# Fitting a helical minibinder to the MPN domain of AB57_3420

The target is the MPN domain of the Acinetobacter baumannii UPF0758 protein AB57_3420: SLHSSHLVLDYLRYELKGEKQEVFAVLCLDAELRKLHFKKLFFGSVQHCAVSVNQTLRYALQQHACQLVIAHNHPFGSPQPSPEDIKLTQQLEQACQLVEIRLLDHFIISPEGSFSFAEQQLL

The starting design is a 64-residue minibinder: SRARRLRRRYRRIRRRAKRYKKFYTKKISESGDEEEIKFLLDSYVEILEGLLAEELEVLEEAAQ

The two are predicted to dock like this:
């Protein structure tokens, strides 16, 4: 069970470690924070324009998610969000609200550490 | 006022989203055909794309 932020971050760090390219991933959870499905949805972009809000939403609905955690890595450098990361997160939050799915957090994982949008009050 | 007009528009978008969710979740739950379910999901996501665009327009205008 992924019942705490710390356990979720550890899981995501494990799943995204060693990725040499940017990977955007989605963790689908039920109402009781149990894992339904995890998937790396988008690959190979150093820019975030490759991430599709529609396809992320489609995946979440397909998995019957009640709650989501999203994550991506910065293969090099800082885990600090770019302006594009912030804009994407805002768009995904609004999309999730339309379908009554709770976007719990967005983690950025890098060799230098991790960043939580929720912890930094950006979500 | 402009703020009141934008709030009403935002609420209308949310009400439409709720109606579409009710309709599509019911249709999907009633279906036993995998191809029908894929079609319904694709249709629903397309509608949500439009609603999201409308919602983002309202939020952007409110921030001006």
């Amino acid at each position: 069970s992924l019942h705490s932020s710390h356990l979720v971050l550890d899981y995501l760090r494990y799943e995204l470690k060693g990725e040499k390219q940017e990977v955007f991933a989605v963790l689908c959870l039920d109402a009781e924070l149990r894992k339904l499905h995890f998937k790396k949805l988008f690959f190979g972009s150093v820019q975030h324009c490759a991430v599709s809000v529609n396809q992320t939403l489609r995946y979440a609905l397909q998995q019957h998610a009640c709650q989501l955690v999203i994550a991506h890595n910065h293969p090099f450098g800082s885990p600090q969000p770019s302006p594009e990361d912030i804009k994407l997160t805002q768009q995904l939050e609004q999309a999730c609200q339309l379908v009554e799915i709770r976007l719990l957090d967005h983690f950025i994982i890098s060799p230098e550490g991790s960043f939580s949008f929720a912890e930094q009050q950006l979500l | 006022s402009r703020a009141r007009r934008l709030r009403r528009r935002y609420r209308r978008i949310r009400r439409r989203a709720k109606r579409y969710k009710k309709f599509y979740t019911k249709k999907i739950s009633e279906s036993g055909d995998e191809e029908e379910i894929k079609f319904l999901l694709d249709s629903y996501v397309e509608i949500l794309e439009g609603l999201l665009a409308e919602e983002l327009e309202v939020l952007e205008e409110a921030a001006q």

The site is mostly helical. The target's hydrophobic V53, L57, L61, A95, L98 and V99 lie among polar N54, Q62, Q91, Q94 and Q97, with charges at R58 and loop residue E100. Two binder helices face this surface.

All structures and binding outcomes here are computed, not measured in the lab. Each candidate makes one or two replacements in the binder and is compared with the best design so far, initially the starting design.

## 1. L59→K

Does L59→K help or hurt binding?

Result: It is predicted to hurt.

On binder helix 2, L59 rests against the target's Q94. Lysine trades a branched hydrocarbon for a flexible, charged chain, which may suit this spot poorly. The candidate has no reliable modelled placement, so its new contacts are unknown.

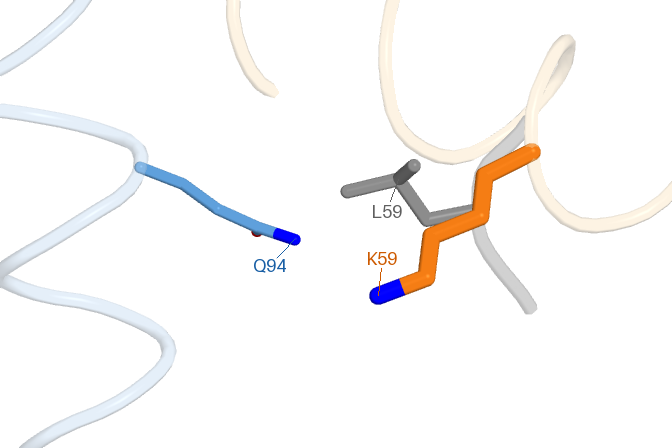
L59→K near target Q94, with the old side chain in gray, the new one in orange and the target in blue. Throughout, dashed lines are the polar contacts of just the one model drawn; the text follows the consensus of the predictions, so the two can differ.

## 2. R14→P/E49→A

Should we expect R14→P/E49→A to boost binding?

Result: No, expect a steep decline.

R14 on binder helix 1 hydrogen-bonds to the backbone of target Q97, and E49 on helix 2 to target N54. Neither new side chain can make those bonds, and proline tends to disrupt helices. The binder's position becomes uncertain, and the two effects cannot be separated.

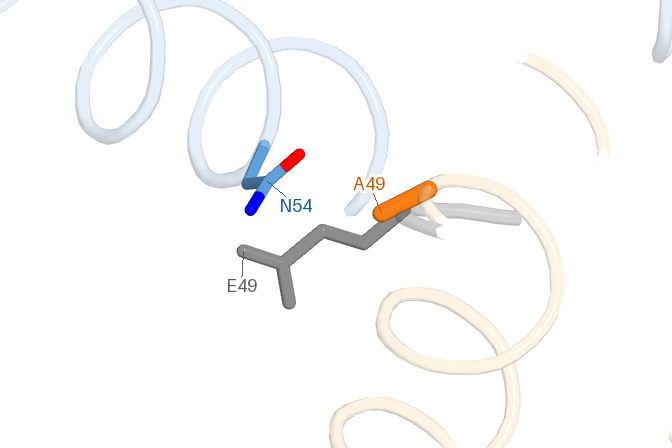
E49→A beside target N54.

## 3. L41→Y

How does L41→Y fare against the best design so far?

Result: It fares far worse in the prediction.

L41 on binder helix 2 nestles against target R58, L61 and Q62. Tyrosine's broad, rigid ring may not fit there, although no trustworthy arrangement emerges to confirm this.

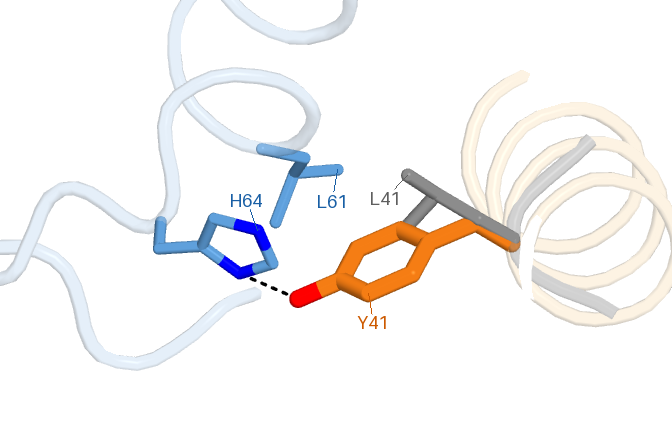
L41→Y with target L61 and H64, the old binder overlaid on the new pose.

## 4. K21→A/S43→E

Does K21→A/S43→E outperform the best design so far?

Result: No, it is predicted to underperform by a wide margin.

K21 on binder helix 1 forms a salt bridge with target E100, while S43 on helix 2 has no lasting target contact. Losing the charge pair is a plausible cause, but the new complex is uncertain and the added glutamate could also matter.

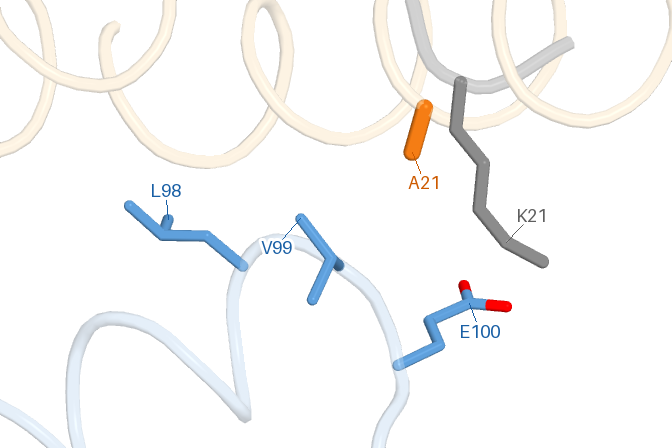
K21→A near target L98, V99 and E100.

## 5. L52→I/L56→Y

What is the call on L52→I/L56→Y: keep, cut or indifferent?

Result: Cut; predicted binding worsens.

Along binder helix 2, L52 lies against target Q94, A95 and L98, and L56 meets target Q91. Isoleucine branches closer to the backbone and tyrosine adds bulk. Either could disturb the fit, but the new contacts cannot be read reliably.

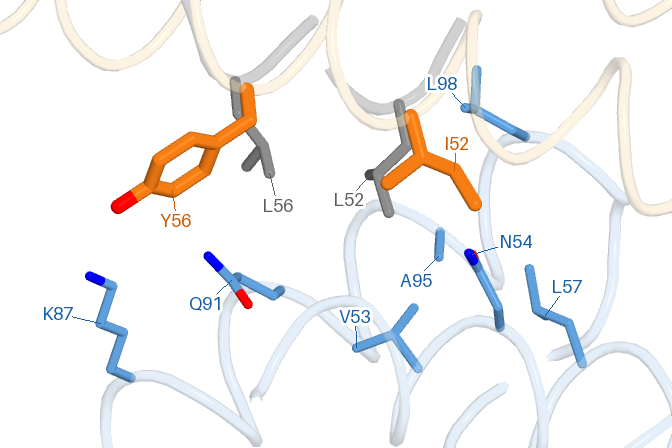
L52→I/L56→Y with target V53, N54, L57, K87, Q91, A95 and L98.

## 6. K21→V/Y44→L

Does K21→V/Y44→L help or hurt?

Result: It hurts predicted binding badly.

Valine cannot reproduce binder K21's salt bridge to target E100. On binder helix 2, leucine offers less surface than the Y44 ring that leans on target L61. Either loss may contribute, and the candidate finds no convincing placement.

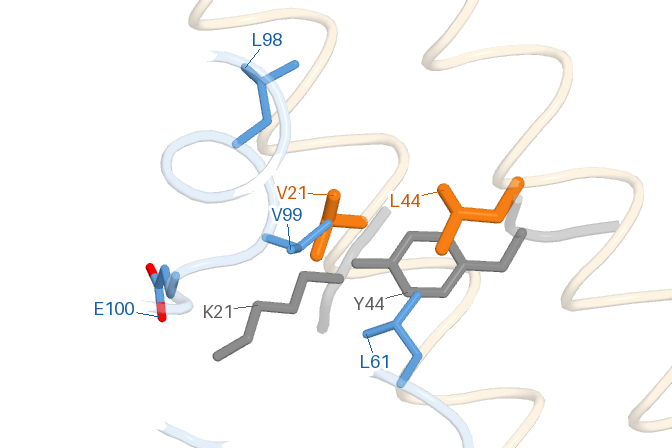
K21→V/Y44→L with target L61, L98, V99 and E100.

## 7. K21→F/E49→T

Is K21→F/E49→T likely to boost binding?

Result: No, expect a decline.

Phenylalanine removes the binder's charge pairing with target E100, and threonine shortens the side chain that reaches target N54. How this candidate docks is unclear. Three candidates lacking K21 have now fallen behind, which suggests the lysine is useful, though each carries a second replacement.

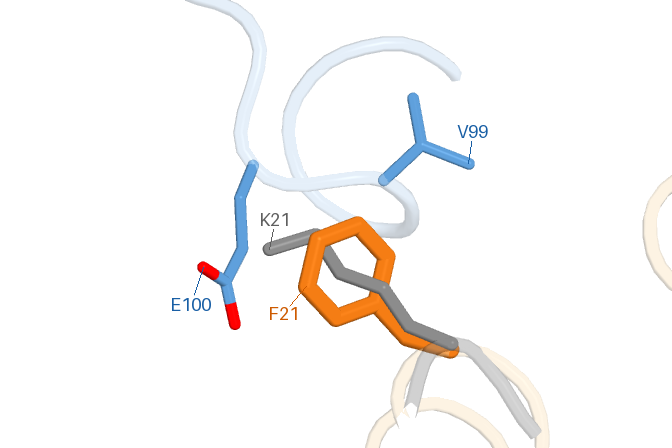
K21→F near target V99 and E100.

## 8. V45→S

How does V45→S compare with the best design so far?

Result: It is predicted to fare worse.

V45 on binder helix 2 sits against target N54 and R58. Even polar residues have carbon atoms to pack against, and the smaller serine probably covers them less well. No dependable structure is available to check that inference.

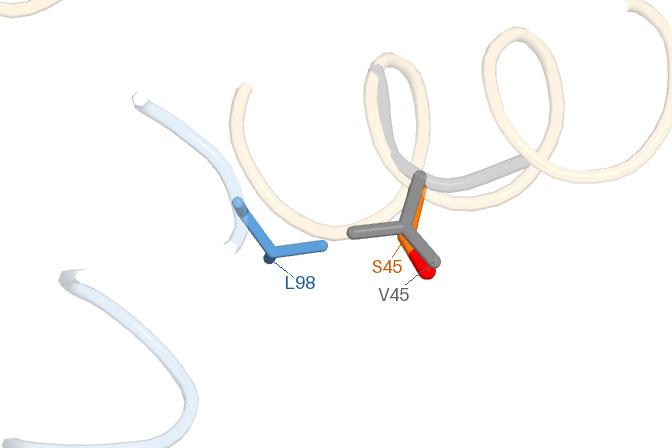
V45→S with target L98, the old binder overlaid on the new pose.

## 9. L48→V/E49→I

Does L48→V/E49→I outperform the best design so far?

Result: Yes, predicted binding is far better, and both replacements carry forward.

On binder helix 2, L48 touches target L57 and V99; V48 keeps both and adds target L98. Next door, I49 gives up glutamate's hydrogen bond to target N54 but still lies against it. Binder R14 also gains contact with target L98, and binder Y44 with target V99.

A smaller residue at 48 may let the helices settle more snugly, while isoleucine at 49 may avoid the cost of partly burying a charge. Because they arrive together, neither earns the credit alone.

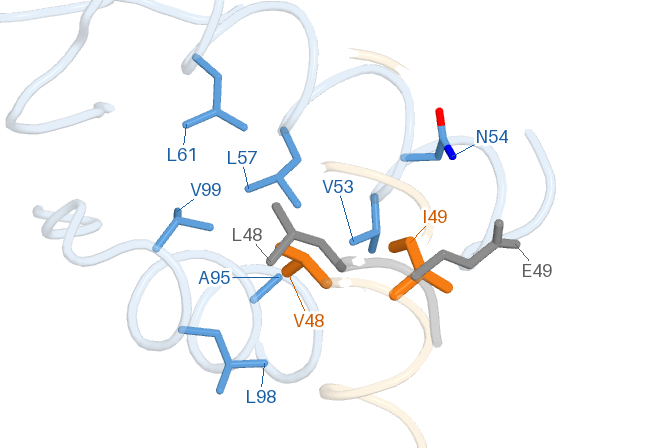
L48→V/E49→I with target V53, N54, L57, L61, A95, L98 and V99.

## 10. L59→Q

Is the call on L59→Q keep, cut or indifferent?

Result: Indifferent; predicted binding is about level, and L59 stays.

Glutamine exchanges leucine's packing against target Q94 for a hydrogen bond. Binder E55 also bonds to Q94 and meets target L98, and binder V45 reaches target L57. Meanwhile, binder L52 and L56 lose target A95 and Q91, respectively. The gains and losses appear to cancel.

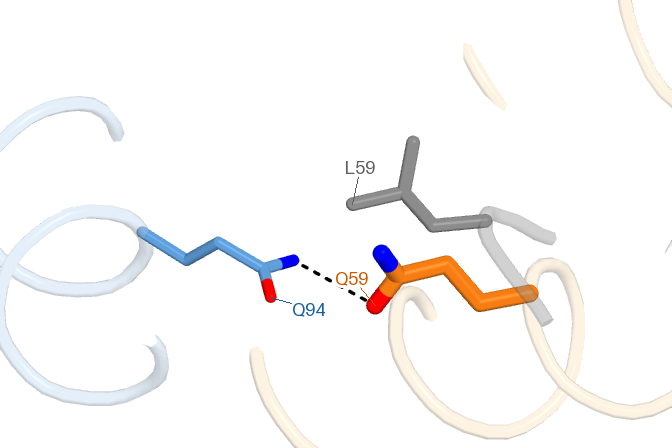
L59→Q beside target Q94.

## 11. L41→V/Y44→R

Does L41→V/Y44→R help or hurt binding?

Result: It is predicted to hurt severely.

Binder L41 contacts target R58, L61 and Q62, while binder Y44 covers target L61 and V99. Valine shortens one side chain, and arginine brings a charge to hydrophobic surface. Either could undo the packing around L61, though the resulting pose is too uncertain to tell.

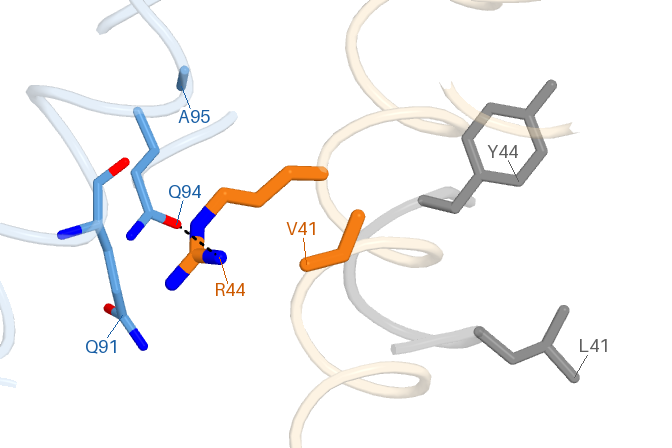
L41→V/Y44→R with target Q91, Q94 and A95, the old binder overlaid on the new pose.

## 12. D42→L

Should we expect a boost from D42→L?

Result: No, expect a large decline.

D42 on binder helix 2 forms a salt bridge with target R58. Leucine still touches the arginine but cannot balance its charge. Binder R14, L41 and L59 also lose contact with target L98, R58 and Q94, respectively. Hydrophobic contact seems a poor substitute for this charge pair.

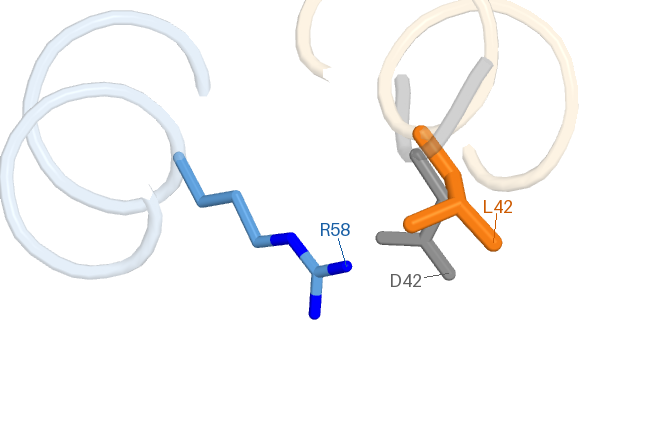
D42→L beside target R58.

## 13. L52→M

How does L52→M fare against the best design so far?

Result: Its predicted binding is worse.

Binder L52 now rests on target Q94 and A95. Methionine keeps these, adds target V53, Q91 and L98, and makes a backbone hydrogen bond with Q94. Binder V45 and V48 gain target L57 and A95, respectively, but binder L41, L56 and L59 lose target R58, Q91 and Q94. The longer side chain may improve local contact at the expense of packing on either side along the helix.

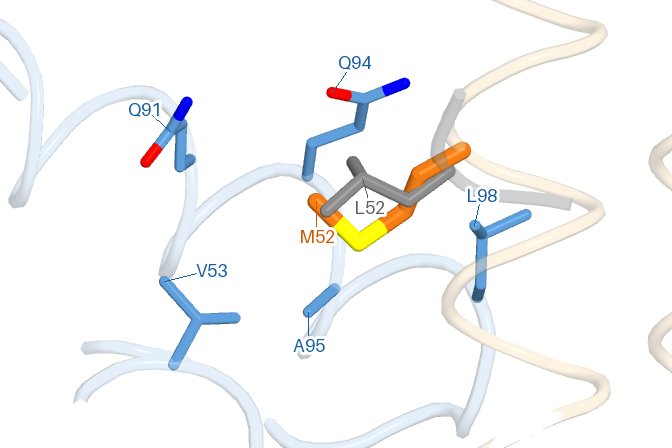
L52→M among target V53, Q91, Q94, A95 and L98.

## 14. L59→Y

Does L59→Y outperform the best design so far?

Result: No, it underperforms in the prediction.

Tyrosine hydrogen-bonds to target Q94 where leucine packs. As with glutamine, binder V45 gains target L57, while binder L52 and L56 lose target A95 and Q91. This time binder E55 adds no contacts, which may be why the trade comes out less favorably.

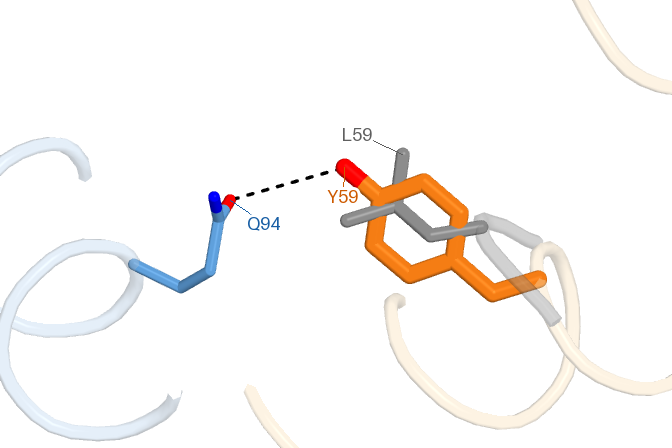
L59→Y beside target Q94.

## 15. K18→N

What is the call on K18→N: keep, cut or indifferent?

Result: Cut; predicted binding worsens sharply.

K18 on binder helix 1 only grazes target E100, as does asparagine, and binder R14 even gains a hydrogen bond to the backbone of target Q97. The contacts do not explain the drop. Lost longer-range attraction to E100 or asparagine's weak helix preference might contribute.

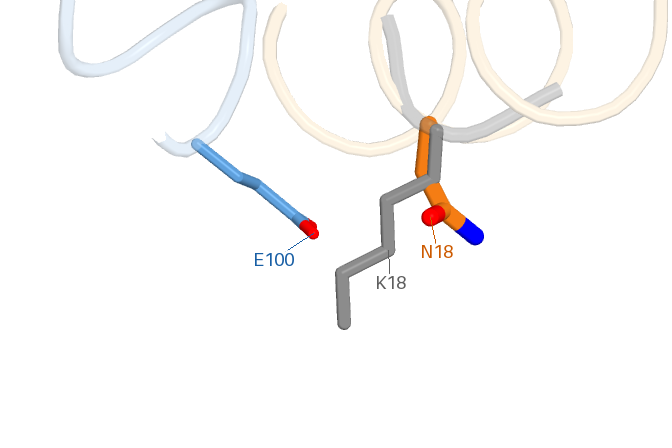
K18→N near target E100.

## 16. A17→L

Does A17→L help or hurt?

Result: It greatly hurts predicted binding.

A17 on binder helix 1 meets target L98 with just a methyl group. Such a close approach probably leaves no room for leucine, although the candidate cannot be positioned reliably enough to show a clash.

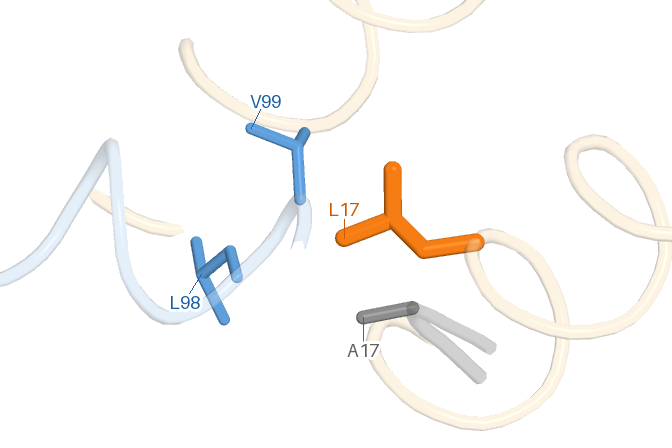
A17→L near target L98 and V99.

## 17. E55→V

Should we expect E55→V to boost binding?

Result: Yes, a boost is predicted, and the replacement carries forward.

E55 on binder helix 2 only brushes target Q94 and L98, whereas valine settles against both. Binder K18 gains a salt bridge to target E100, while binder R14 loses its hydrogen bond to target Q97 and its contact with L98. A compact nonpolar group probably suits the neighboring leucine better than a carboxylate does.

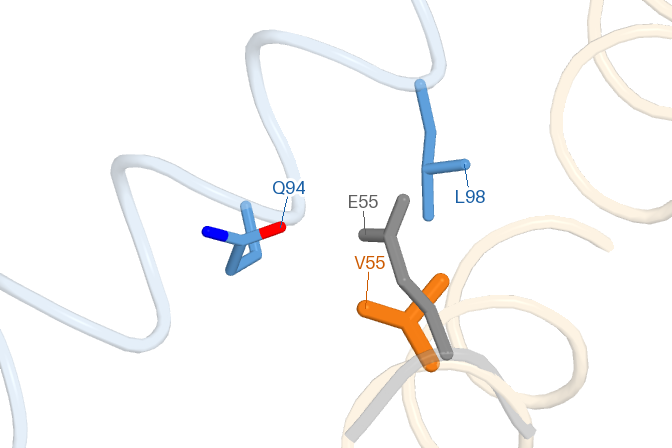
E55→V beside target Q94 and L98.

## The overall best design

The highest-ranked design carries L48→V/E49→I/E55→V: SRARRLRRRYRRIRRRAKRYKKFYTKKISESGDEEEIKFLLDSYVEIVIGLLAEVLEVLEEAAQ

It is predicted to bind far better than the starting design, and its interface is modelled with confidence.

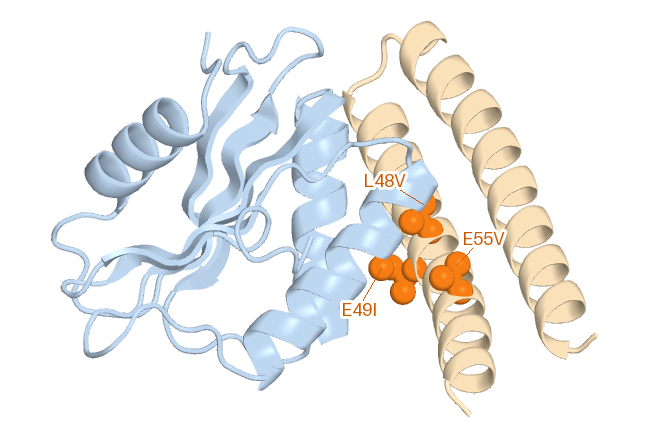
The whole final complex, with the target in pale blue, the binder in pale orange and side chains that differ from the start as orange spheres.

## What this target wants from a binder

The predictions favor a largely hydrophobic face on binder helix 2. Binder L41 and Y44 cover target L61, binder V45 meets target N54 and R58, and binder L52 and L56 lie along target Q91, Q94 and A95. Compact, branched side chains do well between them: binder V48 and I49, favored as a pair, against target V53, N54, L57, L98 and V99, and binder V55 against target Q94 and L98. Binder position 59 accepts leucine or glutamine about equally, but does worse with lysine or tyrosine.

Around that face, the predictions favor complementary charges: aspartate at binder position 42 for target R58, and lysine at 18 and, less certainly, 21 for target E100. They also favor a small residue at binder position 17, opposite target L98.

They argue against removing those charges, adding bulk at 17 or 41, placing serine at 45 or extending 52 to methionine. An extra contact or hydrogen bond is best judged together with what the rest of the modelled interface gives up.